# A nanobody on a Cytophagales sorting domain

The target is the Secretion system C-terminal sorting domain-containing protein from Cytophagales, which may be shown here as a single domain: MYNKLIILTFALFLSMTAMAQEVNTNVVSAETSFYNSSVDLNKNRIEIYPNPAVEYVVVQINNSTLENAEFELHSLIGNEIKIDAENLGNGRYKIPVKNYATGYYFVVVKDEATRFKKAFRFLKN

The binder is a nanobody, numbered straight along its chain, and it starts as: QVQLQESGGGLVQPGGSLTLSCAASGYTDSIIAIGWFRQAPGKENEGVAAIDTDDNIPTYADSVKGRFTISRDNAKDTVYLRMNSLKPEDTAIYYCASGTEKDGEYTFYDYWGQGTQVTVSS

Every structure and every outcome below comes from computation; nothing here has been measured at the bench.

## The tip of CDR3

What happens if a large aromatic residue in CDR3 gives way to a long, charged one? The first candidate carries Tyr106Lys. In the parent, which for now is the starting design, the binder's Tyr106 lies against target Phe106, Ala119 and Arg121, and its backbone shares a hydrogen bond with the backbone of target Ala119. The predicted affinity stays about level, so the parent is kept. Lys106 retains only a slight touch on target Ala119, the modelled pose shifts, and binder Ile32 lets go of target Phe106, while binder Phe37, in the framework, now rests on target Ile77. A positive charge near target Arg121 should be unwelcome, yet no net cost appears; perhaps the new framework contact compensates.

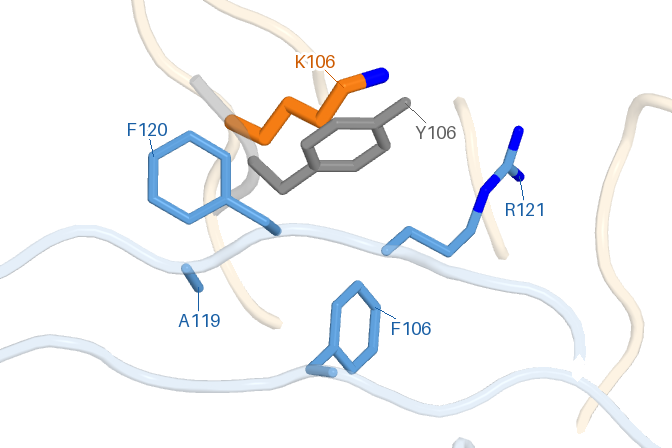
Tyr106Lys in close-up, with the old side chain in gray, the new one in orange and target residues Phe106, Ala119, Phe120 and Arg121 in blue. In every panel, a dashed line is a polar contact in that particular model; the description keeps to bonds found in a majority of the models.

## CDR2 along the strands and the loop

Does it matter where a greasy side chain branches? Ile57Leu asks this in CDR2, on the same parent. Ile57 packs against target Tyr104 and Leu123, and leucine has the same number of carbons in a different arrangement. In silico, the candidate performs on a par with the parent, which stays in place. Leu57 keeps target Tyr104 but loses Leu123, and binder Phe37 again picks up target Ile77. The likely reason for the tie is that size and greasiness are unchanged, so little is at stake in the swap.

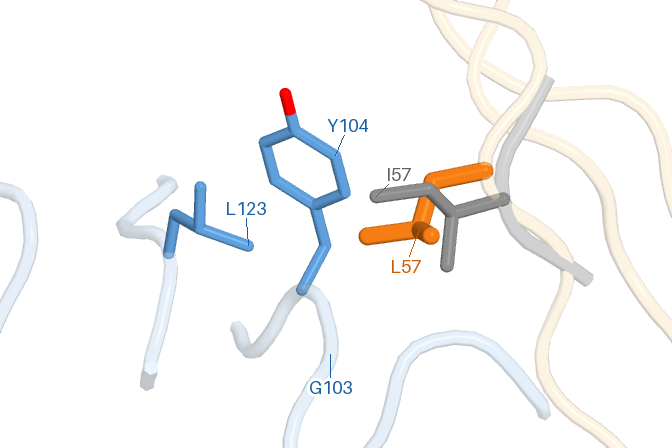
Ile57Leu in close-up, with target residues Gly103, Tyr104 and Leu123.

Two positions along, would a purely greasy side chain do better than one with a hydroxyl? Thr59 of the binder sits on target Leu76 and Ile77, both hydrophobic, and the substitution is Thr59Ile. No clear change in affinity is predicted, and the parent remains. Ile59 still packs on target Leu76 but no longer on Ile77; the pose shifts, and binder Phe37 covers Ile77 instead. Extra greasiness could have helped against such neighbors, but one contact seems to have been traded for another.

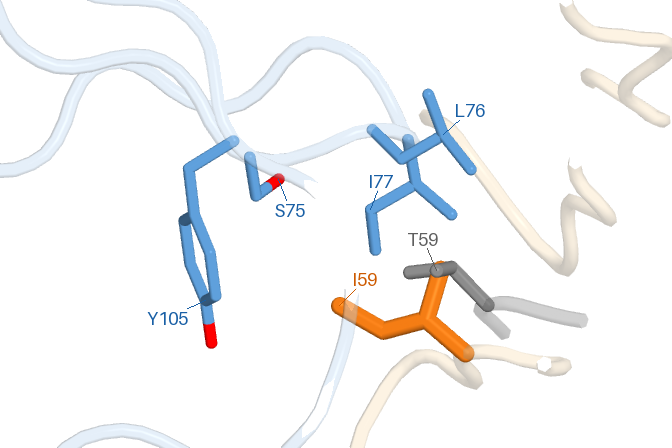
Thr59Ile in close-up, with target residues Ser75, Leu76, Ile77 and Tyr105.

How much room is there beside those same two target residues? Ala50, also in CDR2, packs on target Leu76 and Ile77, and Ala50Val makes it bulkier. The candidate is expected to bind about as well as the parent, so it is not carried forward. Val50 holds both contacts and binder Phe37 gains target Ile77. The pose shifts, however, and three contacts elsewhere disappear: binder Ile32 and Tyr106 each leave target Phe106, and binder Phe108 leaves target His74. The added bulk may be tolerated here only at the expense of packing farther away.

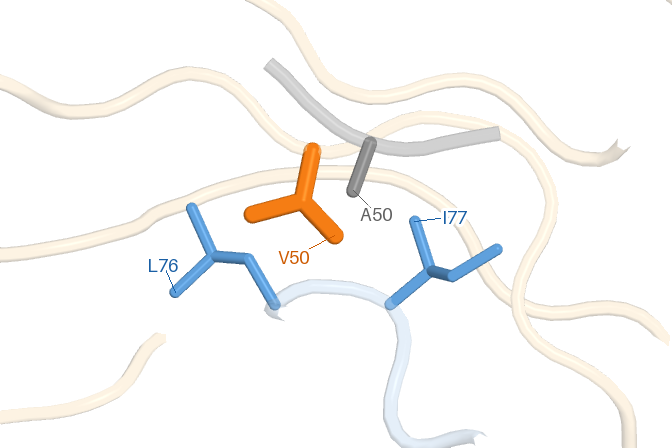
Ala50Val in close-up, with target residues Leu76 and Ile77.

## CDR3 and CDR2 around Leu76 and Arg121

What is a single hydrogen bond worth? In the parent, the side chain of binder Tyr109, in CDR3, bonds to the backbone of target Leu76. Tyr109Ala cuts that side chain back to a methyl group. A large predicted loss follows, and the parent stands. The model gives no trustworthy placement for this variant, so its new contacts cannot be read. What is certain is that alanine has neither the hydroxyl nor the aromatic ring of tyrosine, and losing one or both probably accounts for the drop.

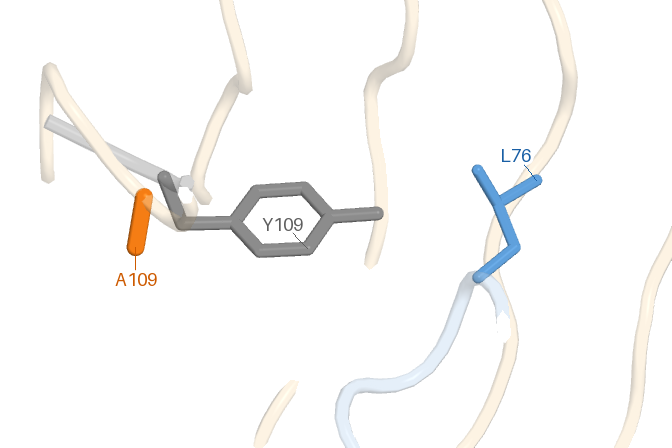
Tyr109Ala in close-up, the variant laid onto the earlier design's pose, with target residue Leu76.

If position 50 can be made larger, can it also be made smaller? Ala50Gly removes the methyl group that packs on target Leu76 and Ile77. Once more the prediction shows no real difference, and the parent is retained. Gly50 only grazes the two target residues, while binder Phe37 comes to rest on Ile77. Together with the valine result, this suggests that the side chain at position 50 contributes little of its own, at least between glycine and valine in size.

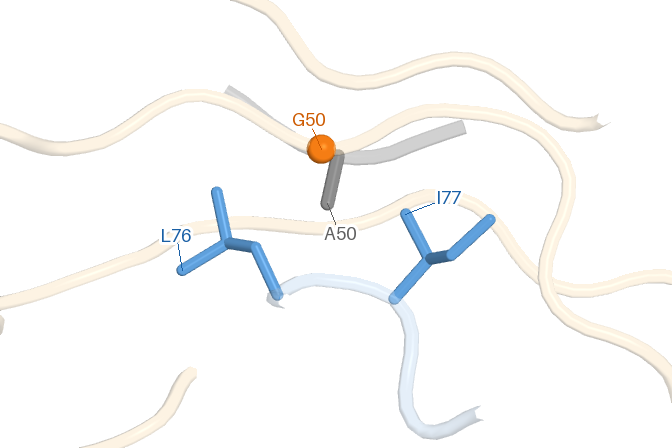
Ala50Gly in close-up, with target residues Leu76 and Ile77.

And what of a salt bridge? Binder Asp54, in CDR2, forms one with target Arg121. Asp54Asn keeps nearly the same shape and stays polar but gives up the negative charge. The candidate neither outperforms nor underperforms the parent in silico, and the parent does not change. Asn54 merely brushes target Tyr104, and the salt bridge is gone. One inference is that the bridge brings little net benefit, since charged groups must shed water in order to pair.

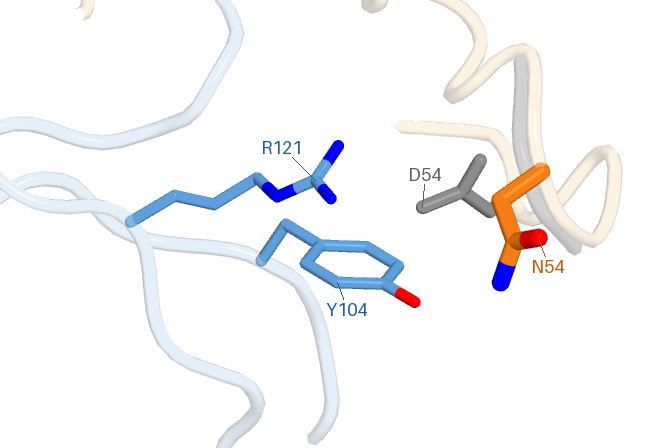
Asp54Asn in close-up, with target residues Tyr104 and Arg121.

## CDR3 facing Phe106

Back in CDR3, what if Tyr106 becomes neither charged nor aromatic, but compact and greasy? The substitution is Tyr106Ile, and the residue it replaces touches target Phe106, Ala119 and Arg121, with the backbone hydrogen bond to Ala119. This candidate is expected to enhance affinity, and it becomes the new parent. After a shift in pose, Ile106 packs on target Phe106, Ala119 and Arg121 and adds Phe120. A plausible reason is that a wholly hydrophobic side chain suits a patch containing two phenylalanines and an alanine better than one carrying a hydroxyl.

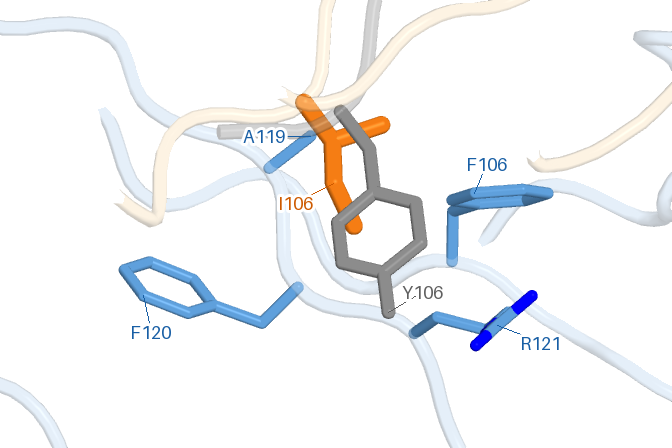
Tyr106Ile in close-up, with target residues Phe106, Ala119, Phe120 and Arg121.

With Ile106 in place, can a position that does nothing be put to work? Gly99, near the start of CDR3, has no side chain and makes no steady contact with the target. Gly99Val gives it a small, branched, hydrophobic one. The result is a predicted gain, so Val99 joins Ile106 in the parent. The visible change is modest: Val99 lightly touches target Phe106, the pose shifts, and binder Ile106 gives up target Phe120. Greasy surface near an aromatic ring probably helps, though so light a contact hardly explains the whole gain.

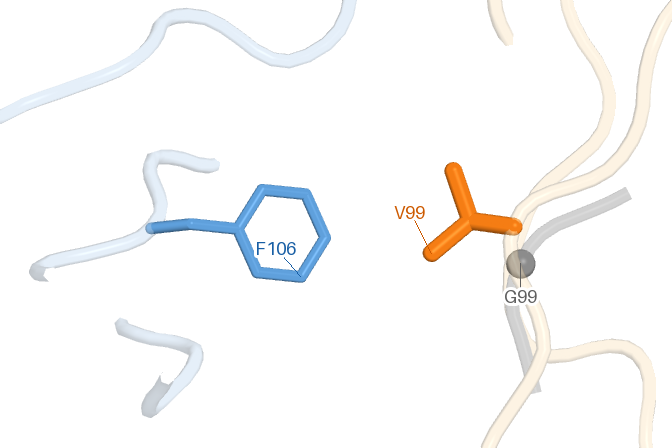
Gly99Val in close-up, with target residue Phe106.

## CDR2 beside Leu76

Could a long, positively charged side chain find something useful next to target Leu76? Binder Ile51 only skims that residue in the parent, and Ile51Arg tests the idea. The candidate underperforms the parent in silico and is set aside. Arg51 touches target Leu76 no more firmly than isoleucine did. With the shift in pose, binder Ala33 and Thr59 both come away from Leu76, and binder Asp54 loses its salt bridge with target Arg121. A bulky charge beside a hydrophobic residue is a likely cause of the disturbance.

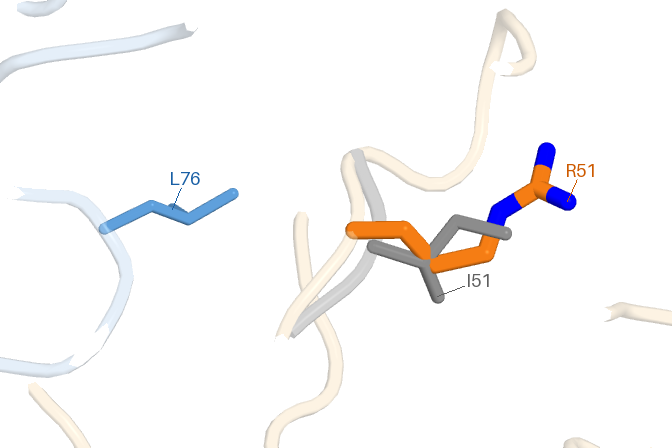
Ile51Arg in close-up, the old binder laid onto the new pose, with target residue Leu76.

## The hydrophobic center of CDR3

Is any greasy side chain good enough at position 106? Ile106 now packs on target Phe106 and Ala119, and Ile106Met offers a longer, unbranched alternative. The substitution is expected to reduce affinity, and isoleucine stays. Yet Met106 keeps both contacts and even adds target Arg121, so the contact picture does not explain the loss. Methionine is more flexible, and holding it still may carry a cost, but that is only a guess.

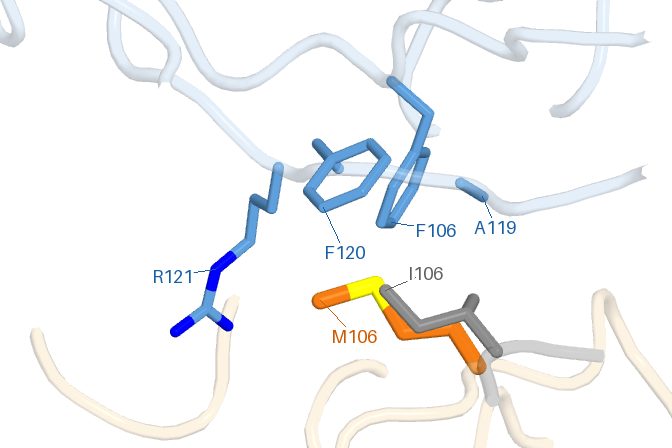
Ile106Met in close-up, with target residues Phe106, Ala119, Phe120 and Arg121.

What about the large ring two residues along? Binder Phe108 reaches target His74, Phe106, Val108 and Ala119, more than most of its neighbors do. Phe108Leu replaces it with something smaller that is still hydrophobic. The candidate outperforms the parent in silico, and Leu108 is carried forward with Ile106 and Val99. Leu108 itself touches less, only target Phe106 and Ala119. Elsewhere, binder Ile106 regains target Phe120, and binder Ile32 moves from Phe106 to Arg121. The smaller side chain may let its neighbors settle better, which would make up for its own lost contacts.

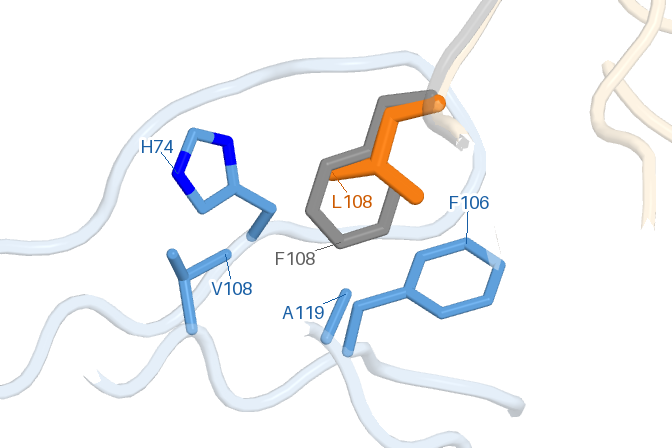
Phe108Leu in close-up, the old binder laid onto the new pose, with target residues His74, Phe106, Val108 and Ala119.

Now that its surroundings have changed, would the original tyrosine fit at position 106 after all? Ile106 packs on target Phe106, Ala119 and Phe120, and Ile106Tyr reverses the earlier substitution. A large loss is predicted, and the parent keeps its isoleucine. Tyr106 holds only target Ala119, while binder Ile32 swings from target Arg121 back to Phe106. The larger, more polar side chain probably cannot replace the hydrophobic packing that isoleucine provides in this setting.

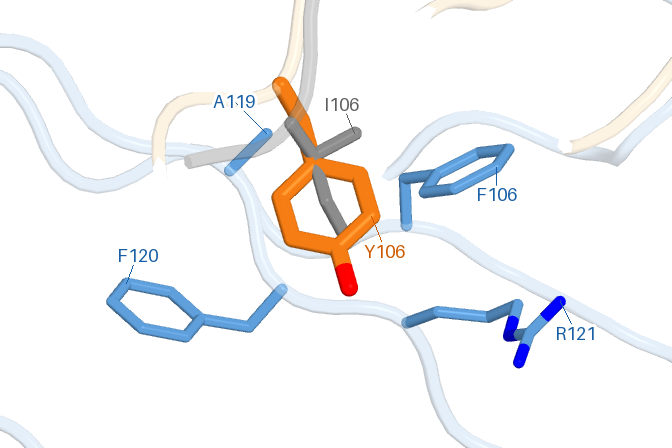
Ile106Tyr in close-up, with target residues Phe106, Ala119, Phe120 and Arg121.

## CDR2 and Arg121 once more

If asparagine removes the charge at position 54, what does a greasy residue do there? Asp54 forms its salt bridge with target Arg121 in this parent too, and the substitution is Asp54Leu. Predicted affinity holds roughly steady, so nothing is carried forward. Leu54 just grazes target Tyr104 and Arg121, and binder Asp52 loses a salt bridge of its own with Arg121. That two such bridges can vanish without a clear penalty again suggests that their net worth is small in these predictions.

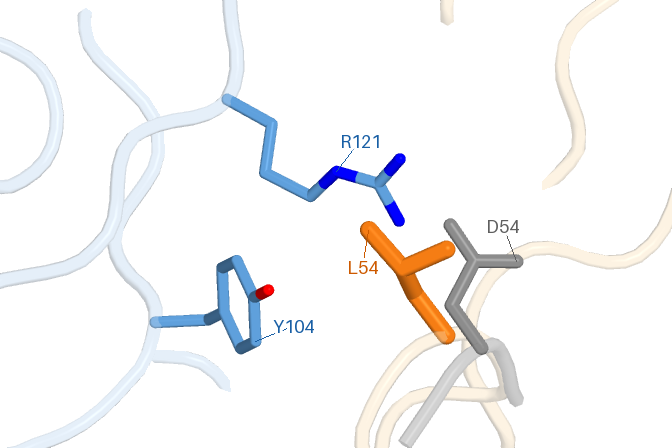
Asp54Leu in close-up, with target residues Tyr104 and Arg121.

## The two ends of the CDR3 contact

Does position 99 want just any small hydrophobic residue? Val99 packs on target Phe106 in the parent, and Val99Pro keeps the greasiness while closing the side chain into a ring. A loss is predicted, and valine remains. Pro99 still packs on target Phe106, and binder Ile32 joins it there, but the salt bridge between binder Asp52 and target Arg121 is gone. Since the local contact survives, the likelier problem is proline's rigidity, which limits the shapes the loop can take.

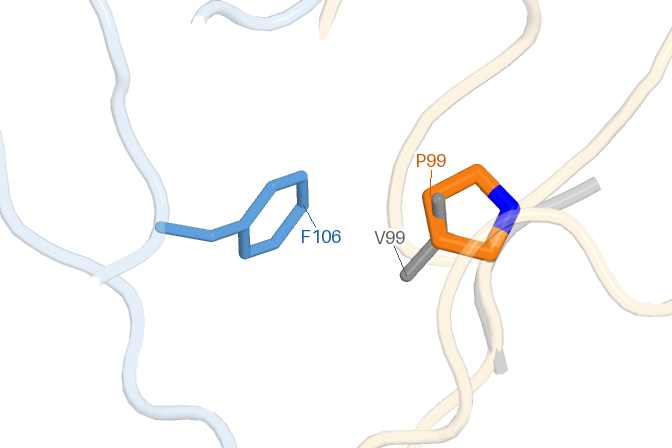
Val99Pro in close-up, with target residue Phe106.

Does a negative charge help opposite a lysine? Binder Glu105 barely reaches target Lys118, and Glu105Gln keeps its length and polarity but drops the charge. The two designs come out about even in the predictions, and the parent stays as it was. Gln105 packs more fully on target Lys118, and binder Leu108 gains target His74. Closer contact may offset the missing charge attraction, which was probably weak at that range.

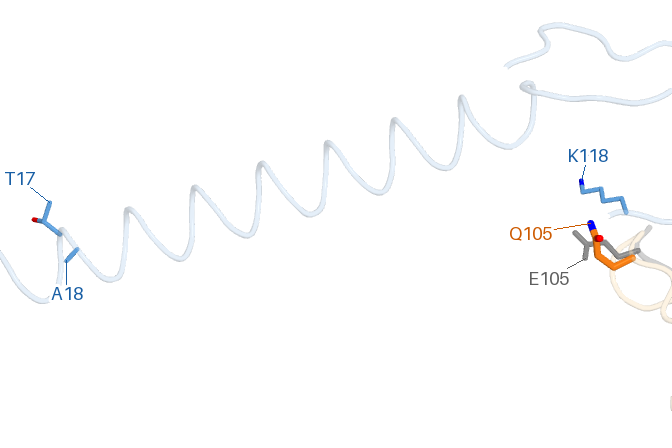
Glu105Gln in close-up, with target residues Thr17, Ala18 and Lys118.

## What this target wants from a binder

The best design overall is therefore the starting nanobody with Gly99Val, Tyr106Ile and Phe108Leu, and its predicted gain over the start is large: QVQLQESGGGLVQPGGSLTLSCAASGYTDSIIAIGWFRQAPGKENEGVAAIDTDDNIPTYADSVKGRFTISRDNAKDTVYLRMNSLKPEDTAIYYCASVTEKDGEITLYDYWGQGTQVTVSS

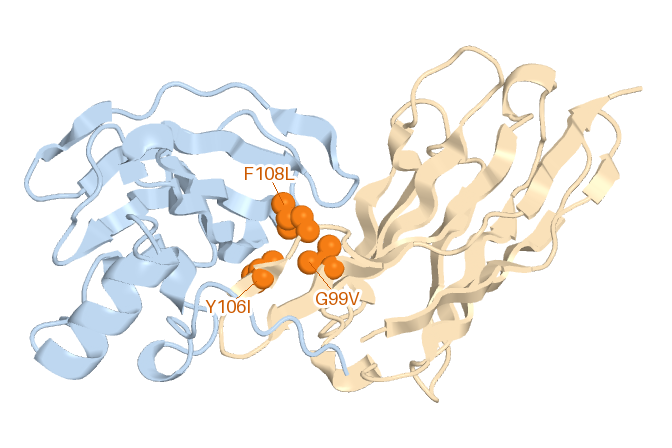
The whole final complex, with the target in pale blue, the binder in pale orange and the side chains that differ from the start as orange spheres.

The predictions favor a CDR3 that presents compact, hydrophobic side chains to target Phe106, Ala119 and Phe120. Position 106 is the most discriminating: isoleucine is preferred, methionine is worse and tyrosine far worse once the other changes are in place, while lysine merely equaled tyrosine in the starting design. Position 99 favors valine over both glycine and proline, and position 108 favors leucine over phenylalanine, so more contact is not automatically better. Tyr109, whose side chain bonds to the backbone of target Leu76, is best kept, although alanine is the only replacement tried.

CDR2 is more forgiving. Position 50 accepts glycine, alanine or valine, and positions 57 and 59 accept the single hydrophobic swaps tried, all judged in the starting design. Charge at positions 54 and 105 appears optional. What the predictions warn against is arginine at position 51, beside target Leu76. Binder Asp52, Asp55, Ile32 and Ala33 also touch the target in the final model, but none was substituted, so their importance remains open.